Q: How can a small binder cover a greasy patch of leucines and aromatic rings while accommodating the arginines around it? The target is a bacterial DUF393 domain-containing protein, and the binder has 64 residues.

Target: MTAHVTVWFDGACPLCQREIALMRRLDRRGAIRFVDLRLPDATCPIDRAALLARFHAEENGRLLSGAAAFGAMWRAIPLLRPFGLLAGWPPLAPAFEVAYRRFLHLRPRLQKLFR

Starting binder: DEEEAEEEAEEAFAELFRLEEEEENPERAFFKRLAKAAEVALKLLRRGNPDAAVDVFLYYLFLL

Here is the predicted structure of the unmutated complex.
């Protein structure tokens, strides 16, 4: 079975490890290829620092970042697909991106909790 | 106050991640996470702190 979505994550990030572990388990059909940016053989479509600064995904040959990347990942998982469709819906997509940017501001505090 | 709300949210997430590791069914783990986030967010809304309630949901949605 060929993966339909690729996601890039920071393998050194404890929160990322937990979230990716859950997403791997939810992805029962193996539709997602998870790339750990900390591994030396990671294929990076853009600069590694950019991939580390924001969540990225590739869907149907298109590179997506931020909330749009979450939308792509969610669309690949049947349980989460309705949320992925909403995140990609043009009237709502900007709101998801604003929410993601707010989360990025909070993220360092969560990482400290789980170190 | 705002600092107390932040501490409560952080404690809820720590407990949630421990419970998630114990749950063998990933769909149930996801729903447990969602239910806890909703519970804490509603508590914060009742206290008149909608900003903290939003932060709790954002923590849940975007852990990457």
């Amino acid at each position: 079975m060929t993966a339909h979505v690729t996601v890039w994550f920071d393998g050194a990030c404890p929160l990322c490890q937990r979230e990716i572990a859950l997403m791997r388990r939810l992805d029962r059909r193996g539709a997602i290829r998870f790339v750990d940016l900390r591994l030396p053989d990671a294929t990076c479509p853009i600069d590694r620092a950019a991939l580390l600064a924001r969540f990225h995904a590739e869907e149907n040959g298109r590179l997506l970042s931020g909330a749009a990347a979450f939308g792509a990942m969610w669309r690949a998982i049947p349980l989460l697909r309705p949320f992925g469709l909403l995140a990609g819906w043009p009237p709502l997509a900007p709101a998801f991106e604003v929410a993601y940017r707010r989360f990025l501001h909070l993220r360092p505090r969560l990482q400290k909790l789980f170190r | 106050d705002e600092e107390e709300a932040e501490e409560e949210a952080e404690e809820a997430f720590a407990e949630l991640f421990r419970l998630e590791e114990e749950e063998e069914n990933p769909e149930r783990a996801f729903f447990k996470r969602l239910a806890k986030a909703a519970e804490v967010a509603l508590k914060l809304l009742r206290r008149g702190n909608p900003d903290a309630a939003v932060d709790v949901f954002l923590y849940y949605l975007f852990l990457l």

A: It must combine nonpolar packing with compatible charges. All structures and binding outcomes here are computed, not measured.

Q: Take glutamate 23 to tyrosine with aspartate 51 to tryptophan. The originals make backbone hydrogen bonds with target Arg25 and Arg102, respectively. Is the predicted effect on affinity positive, negative or null?

A: About null, so the start remains the current lead. The tyrosine grazes Arg25, and the tryptophan lies against Arg102, which binder Val54 leaves. Gains and losses may cancel.

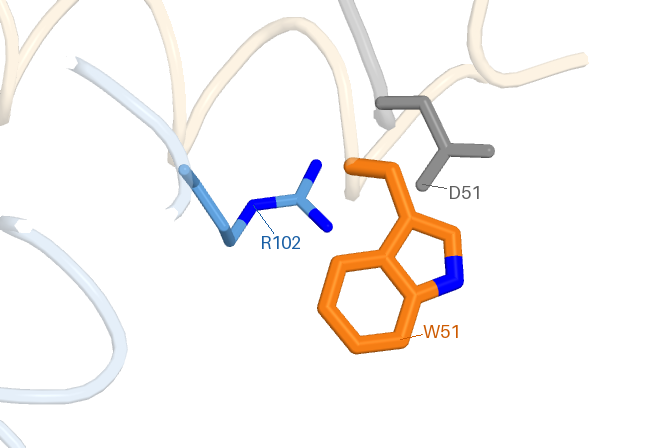
Aspartate 51 to tryptophan beside target Arg102, with the old side chain gray, the new orange and target residues blue. Only one of the repeated predictions is pictured each time, with dashes for its possible hydrogen bonds; the text follows the consensus of the predictions, so the two can differ.

Q: Binder Phe17, in the first helix, touches target Leu15, Arg18 and Phe114. Does phenylalanine 17 to leucine enhance predicted affinity?

A: No, it is comparable, and the lead stands. Leucine keeps only Phe114, suggesting the other contacts add little here.

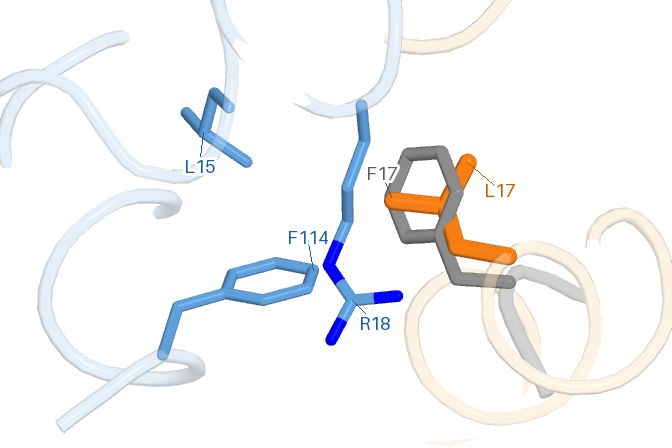
Phenylalanine 17 to leucine, with target Leu15, Arg18 and Phe114.

Q: Binder Asp55, in the third helix, forms a salt bridge with target Arg102 and touches Leu106. What would you expect aspartate 55 to glutamate to do to binding?

A: Probably strengthen it greatly, and this becomes the current lead. Glutamate keeps the bridge and meets target Ala99, while binder Phe17, Leu34 and Leu58 gain target Leu113, Phe83 and Phe96, respectively. Although a few contacts go, the extra methylene may let the nonpolar face settle better.

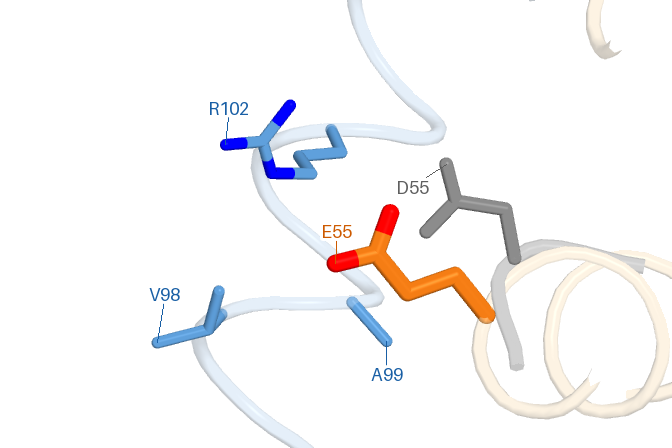
Aspartate 55 to glutamate near target Ala99 and Arg102, with the old binder overlaid on the new pose.

Q: Binder Glu6, in the first helix, pairs with target Arg109. Is the glutamate 6 to tyrosine variant predicted to bind worse than the current lead?

A: Yes, worse. Tyrosine rests on target His105, and binder Glu3 picks up Arg109, apparently without making up for the original bridge.

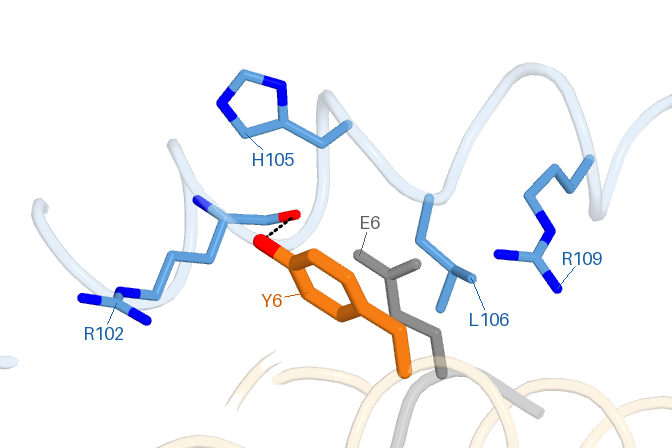
Glutamate 6 to tyrosine, with target His105 and Arg109.

Q: Consider phenylalanine 17 to tryptophan with leucine 61 to methionine. The phenylalanine touches target Leu15, Arg18, Leu113 and Phe114; the third-helix leucine touches Trp74 and Phe83. Is the modelled effect positive, negative or null?

A: Strongly negative. Methionine keeps both partners, while tryptophan holds Arg18 and Phe114 but loses both leucines. Its ring may fit poorly, though either change could be responsible.

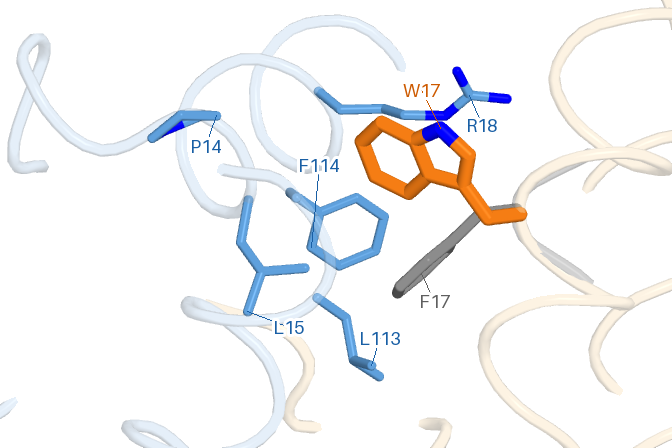
Phenylalanine 17 to tryptophan, with target Leu15, Arg18, Leu113 and Phe114.

Q: Binder Arg33, in the second helix, pairs with target Glu19, and binder Leu61 has those same aromatic neighbours. Does arginine 33 to lysine with leucine 61 to isoleucine enhance predicted affinity?

A: No, it is greatly diminished. Lysine loses the salt bridge, and isoleucine loses target Phe83. Both may lack reach, but their effects cannot be separated.

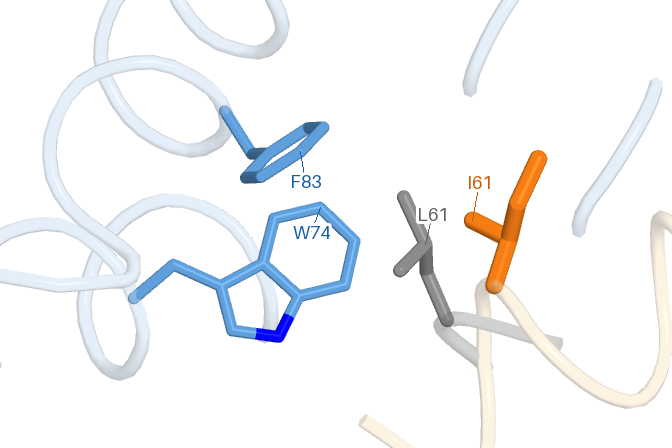
Leucine 61 to isoleucine, with target Trp74 and Phe83.

Q: Binder Tyr59 lies against target Arg102, Phe103 and Leu106. In the binder's tail, Phe62 sits among target Ala67, Phe70, Trp74, Phe96, Ala99, Tyr100 and Phe103. What should tyrosine 59 to phenylalanine with phenylalanine 62 to glutamine do to predicted binding?

A: Probably nothing, so the lead stays. Position 59 keeps its partners. Glutamine loses the alanines and Phe103 but hydrogen-bonds to the backbone of target Phe96, which may compensate.

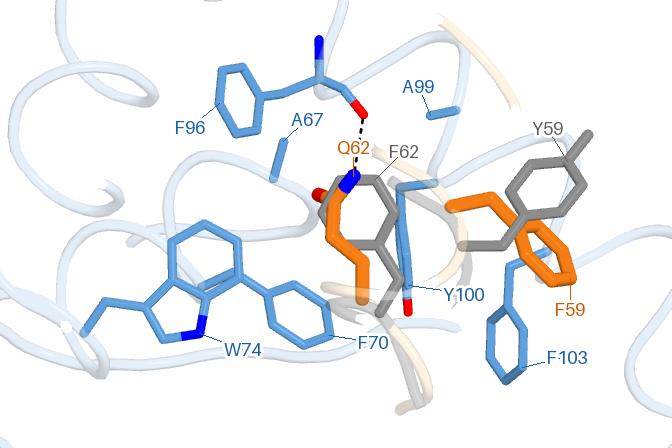
Tyrosine 59 to phenylalanine and phenylalanine 62 to glutamine, with target Trp74, Phe96 and Phe103.

Q: Binder Glu55 touches target Ala99 and pairs with Arg102. Is the glutamate 55 to tyrosine variant worse in predicted binding?

A: Yes, far worse. Tyrosine finds no lasting partner, and losing the charge pair is a likely cause.

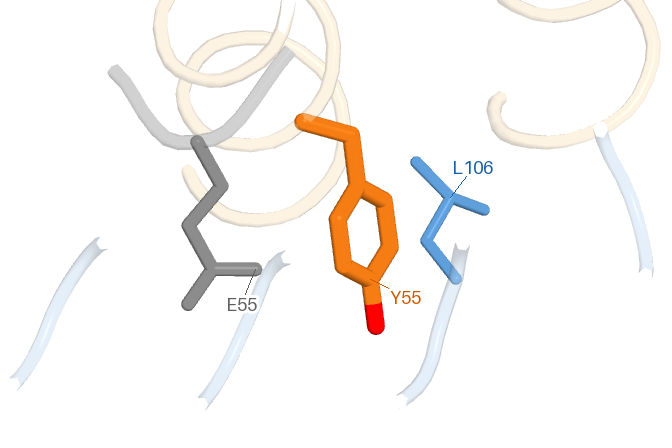
Glutamate 55 to tyrosine near target Leu106, with the old binder overlaid on the new pose.

Q: Binder Leu58, in the third helix, rests on target Phe96 and Ala99. Is the computed effect of leucine 58 to isoleucine positive, negative or null?

A: Strongly negative. Isoleucine keeps only Ala99, and binder Phe30 and Leu64 lose target Leu26 and Met73, respectively. Branching nearer the backbone may shift the whole fit.

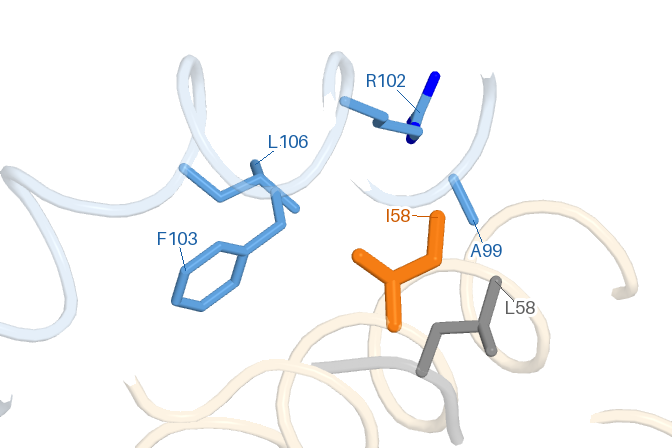
Leucine 58 to isoleucine near target Ala99 and Phe103, with the old binder overlaid on the new pose.

Q: Binder Glu10, in the first helix, bridges to target Arg109. Does glutamate 10 to tryptophan enhance modelled affinity?

A: No, it is diminished. Tryptophan covers target Leu106, Arg109 and Leu110, but that packing seems worth less than the salt bridge.

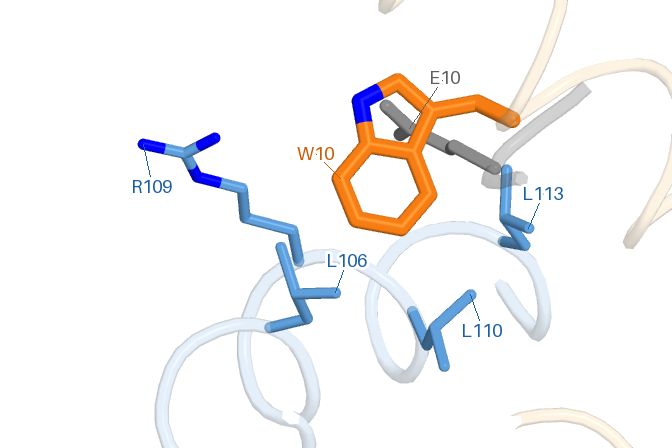
Glutamate 10 to tryptophan, with target Leu106, Arg109 and Leu110.

Q: Binder Pro26, early in the second helix, touches target Arg25 and Leu26. What would you expect proline 26 to glutamate to do to binding?

A: Probably weaken it greatly, despite keeping both contacts and adding salt bridges to target Arg25 and Arg28. Binder Glu27 loses target Leu26, but the contacts hardly explain the drop. Proline's rigidity may matter.

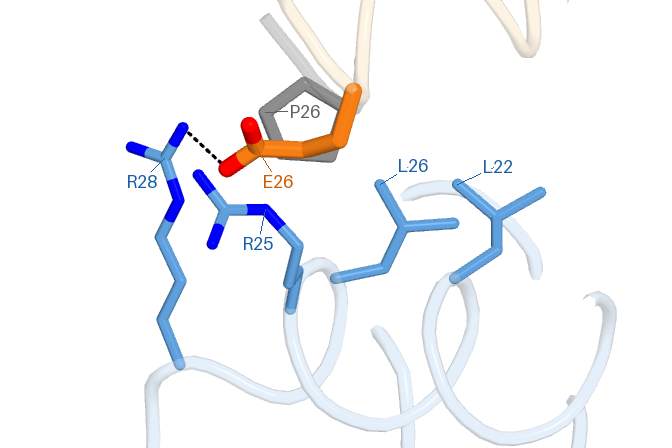
Proline 26 to glutamate, with target Arg25, Leu26 and Arg28.

Q: The binder's terminal Leu64 touches target Cys16, Glu19, Ile20, Phe55, Phe70 and Met73, with a backbone hydrogen bond to Arg107. Is the leucine 64 to phenylalanine variant predicted to bind worse?

A: Yes, far worse. Only the Cys16 contact disappears, which explains little; the ring may be too bulky for this pocket.

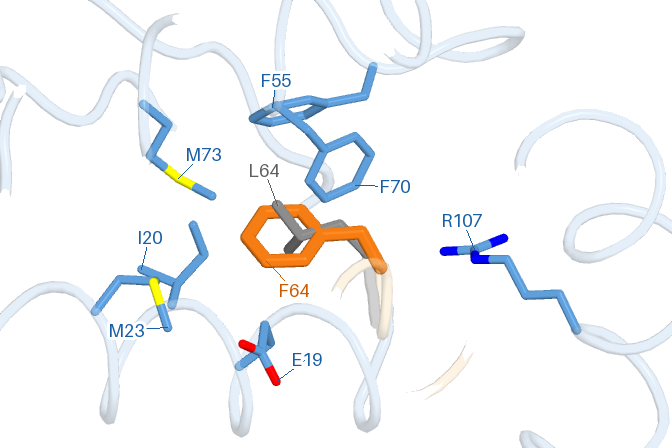
Leucine 64 to phenylalanine, with target Ile20, Phe55, Phe70 and Met73.

Q: Binder Glu7 only brushes target Arg109, while binder Leu64 occupies that pocket. Is the predicted effect of glutamate 7 to serine with leucine 64 to alanine positive, negative or null?

A: Roughly null, leaving the lead unchanged. Serine stays marginal. Alanine keeps target Glu19, Phe55, Phe70 and the Arg107 bond. Unless serine masks a loss, the pocket seems to tolerate underfilling better than crowding.

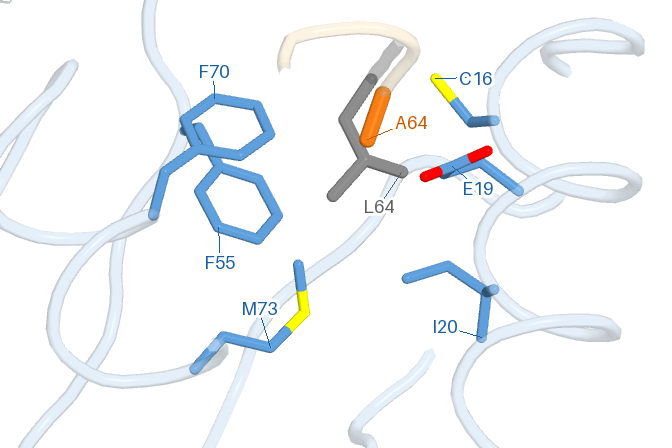
Leucine 64 to alanine, with target Cys16, Ile20, Phe55 and Phe70.

Q: Binder Lys36, in the second helix, has no regular target partner, whereas binder Glu55 holds target Ala99 and Arg102. Does lysine 36 to phenylalanine with glutamate 55 to asparagine enhance predicted affinity?

A: No, it is sharply diminished. Phenylalanine finds no partner either. Asparagine touches target Leu106 and hydrogen-bonds to Arg102. The lost salt bridge is a plausible cause, though this pair does not isolate it.

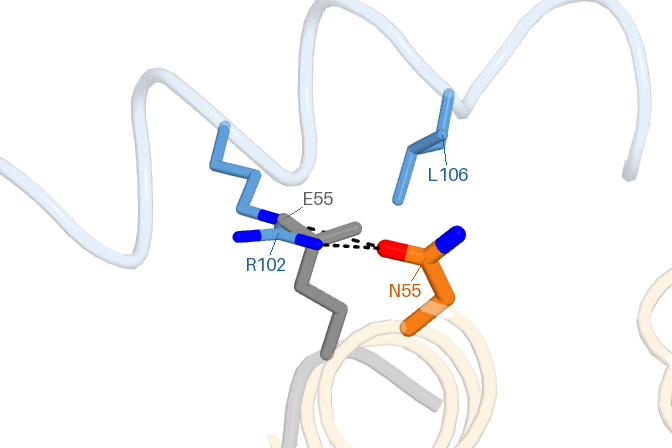
Glutamate 55 to asparagine near target Arg102 and Leu106, with the old binder overlaid on the new pose.

Q: Binder Ala5 and Ala52, in the first and third helices, make no sustained target contact. What would you expect alanine 5 to phenylalanine with alanine 52 to lysine to do to binding?

A: Probably strengthen it, and both join the current lead. Neither engages the target, but binder Glu3 now pairs with target Arg109, and binder Ala9 meets target Leu106. The benefit seems indirect and cannot be assigned to either change.

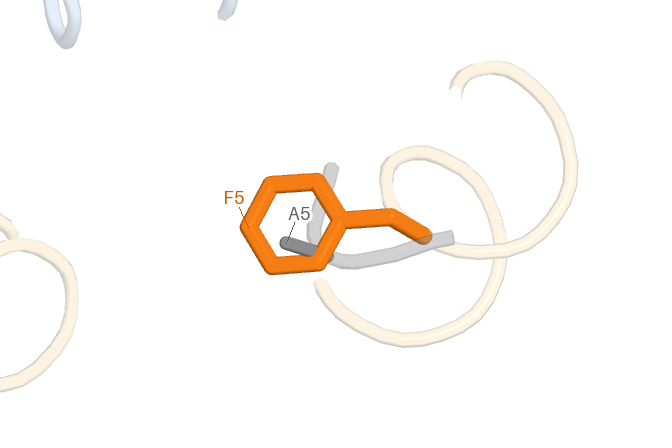
Alanine 5 to phenylalanine, with no target residue near enough to draw.

Q: Binder Leu63, in the tail, touches target Glu19 and Phe103. Is the leucine 63 to glutamine variant predicted to bind worse than this lead?

A: Yes, far worse. Glutamine keeps only Glu19, binder Ala9 loses target Leu106, and binder Lys52 nears the like-charged target Arg102. New polar bonds to that arginine apparently cannot replace the nonpolar packing.

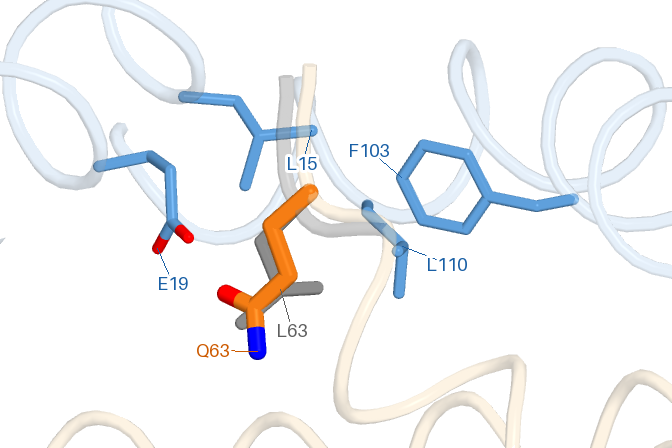
Leucine 63 to glutamine, with target Glu19 and Phe103.

Q: Which design comes out best?

A: The one combining aspartate 55 to glutamate, alanine 5 to phenylalanine and alanine 52 to lysine. It is predicted to bind far better than the start, with a confidently modelled interface.

Final binder: DEEEFEEEAEEAFAELFRLEEEEENPERAFFKRLAKAAEVALKLLRRGNPDKAVEVFLYYLFLL

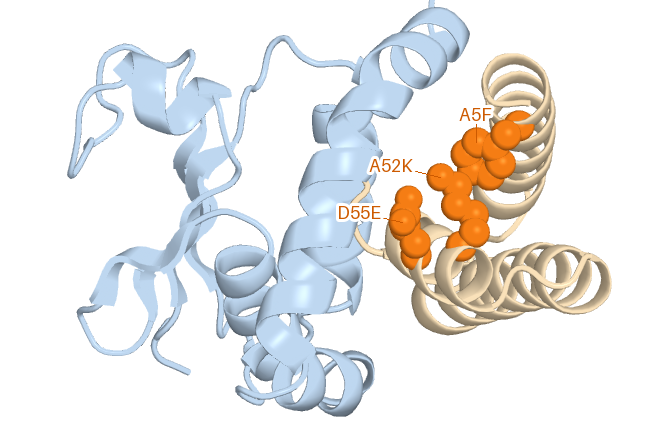
The final complex, with the target pale blue, the binder pale orange and changed side chains as orange spheres.

Q: What does this target want from a binder?

A: The predictions favor acidic side chains facing its arginines: binder Glu55 for target Arg102, and binder Glu6 and Glu10 for target Arg109. They favor a nonpolar face with binder Leu58 against target Phe96, Leu63 against target Phe103 and probably Leu61 against target Trp74 and Phe83. Binder Pro26 is worth keeping, and perhaps Arg33 opposite target Glu19.

Smaller residues appear tolerated at binder positions 17, 62 and 64, the last two judged only in paired changes. The predictions discourage trading salt bridges for aromatic rings, and disfavor isoleucine at 58, glutamine at 63 and extra bulk at 64 or possibly 17.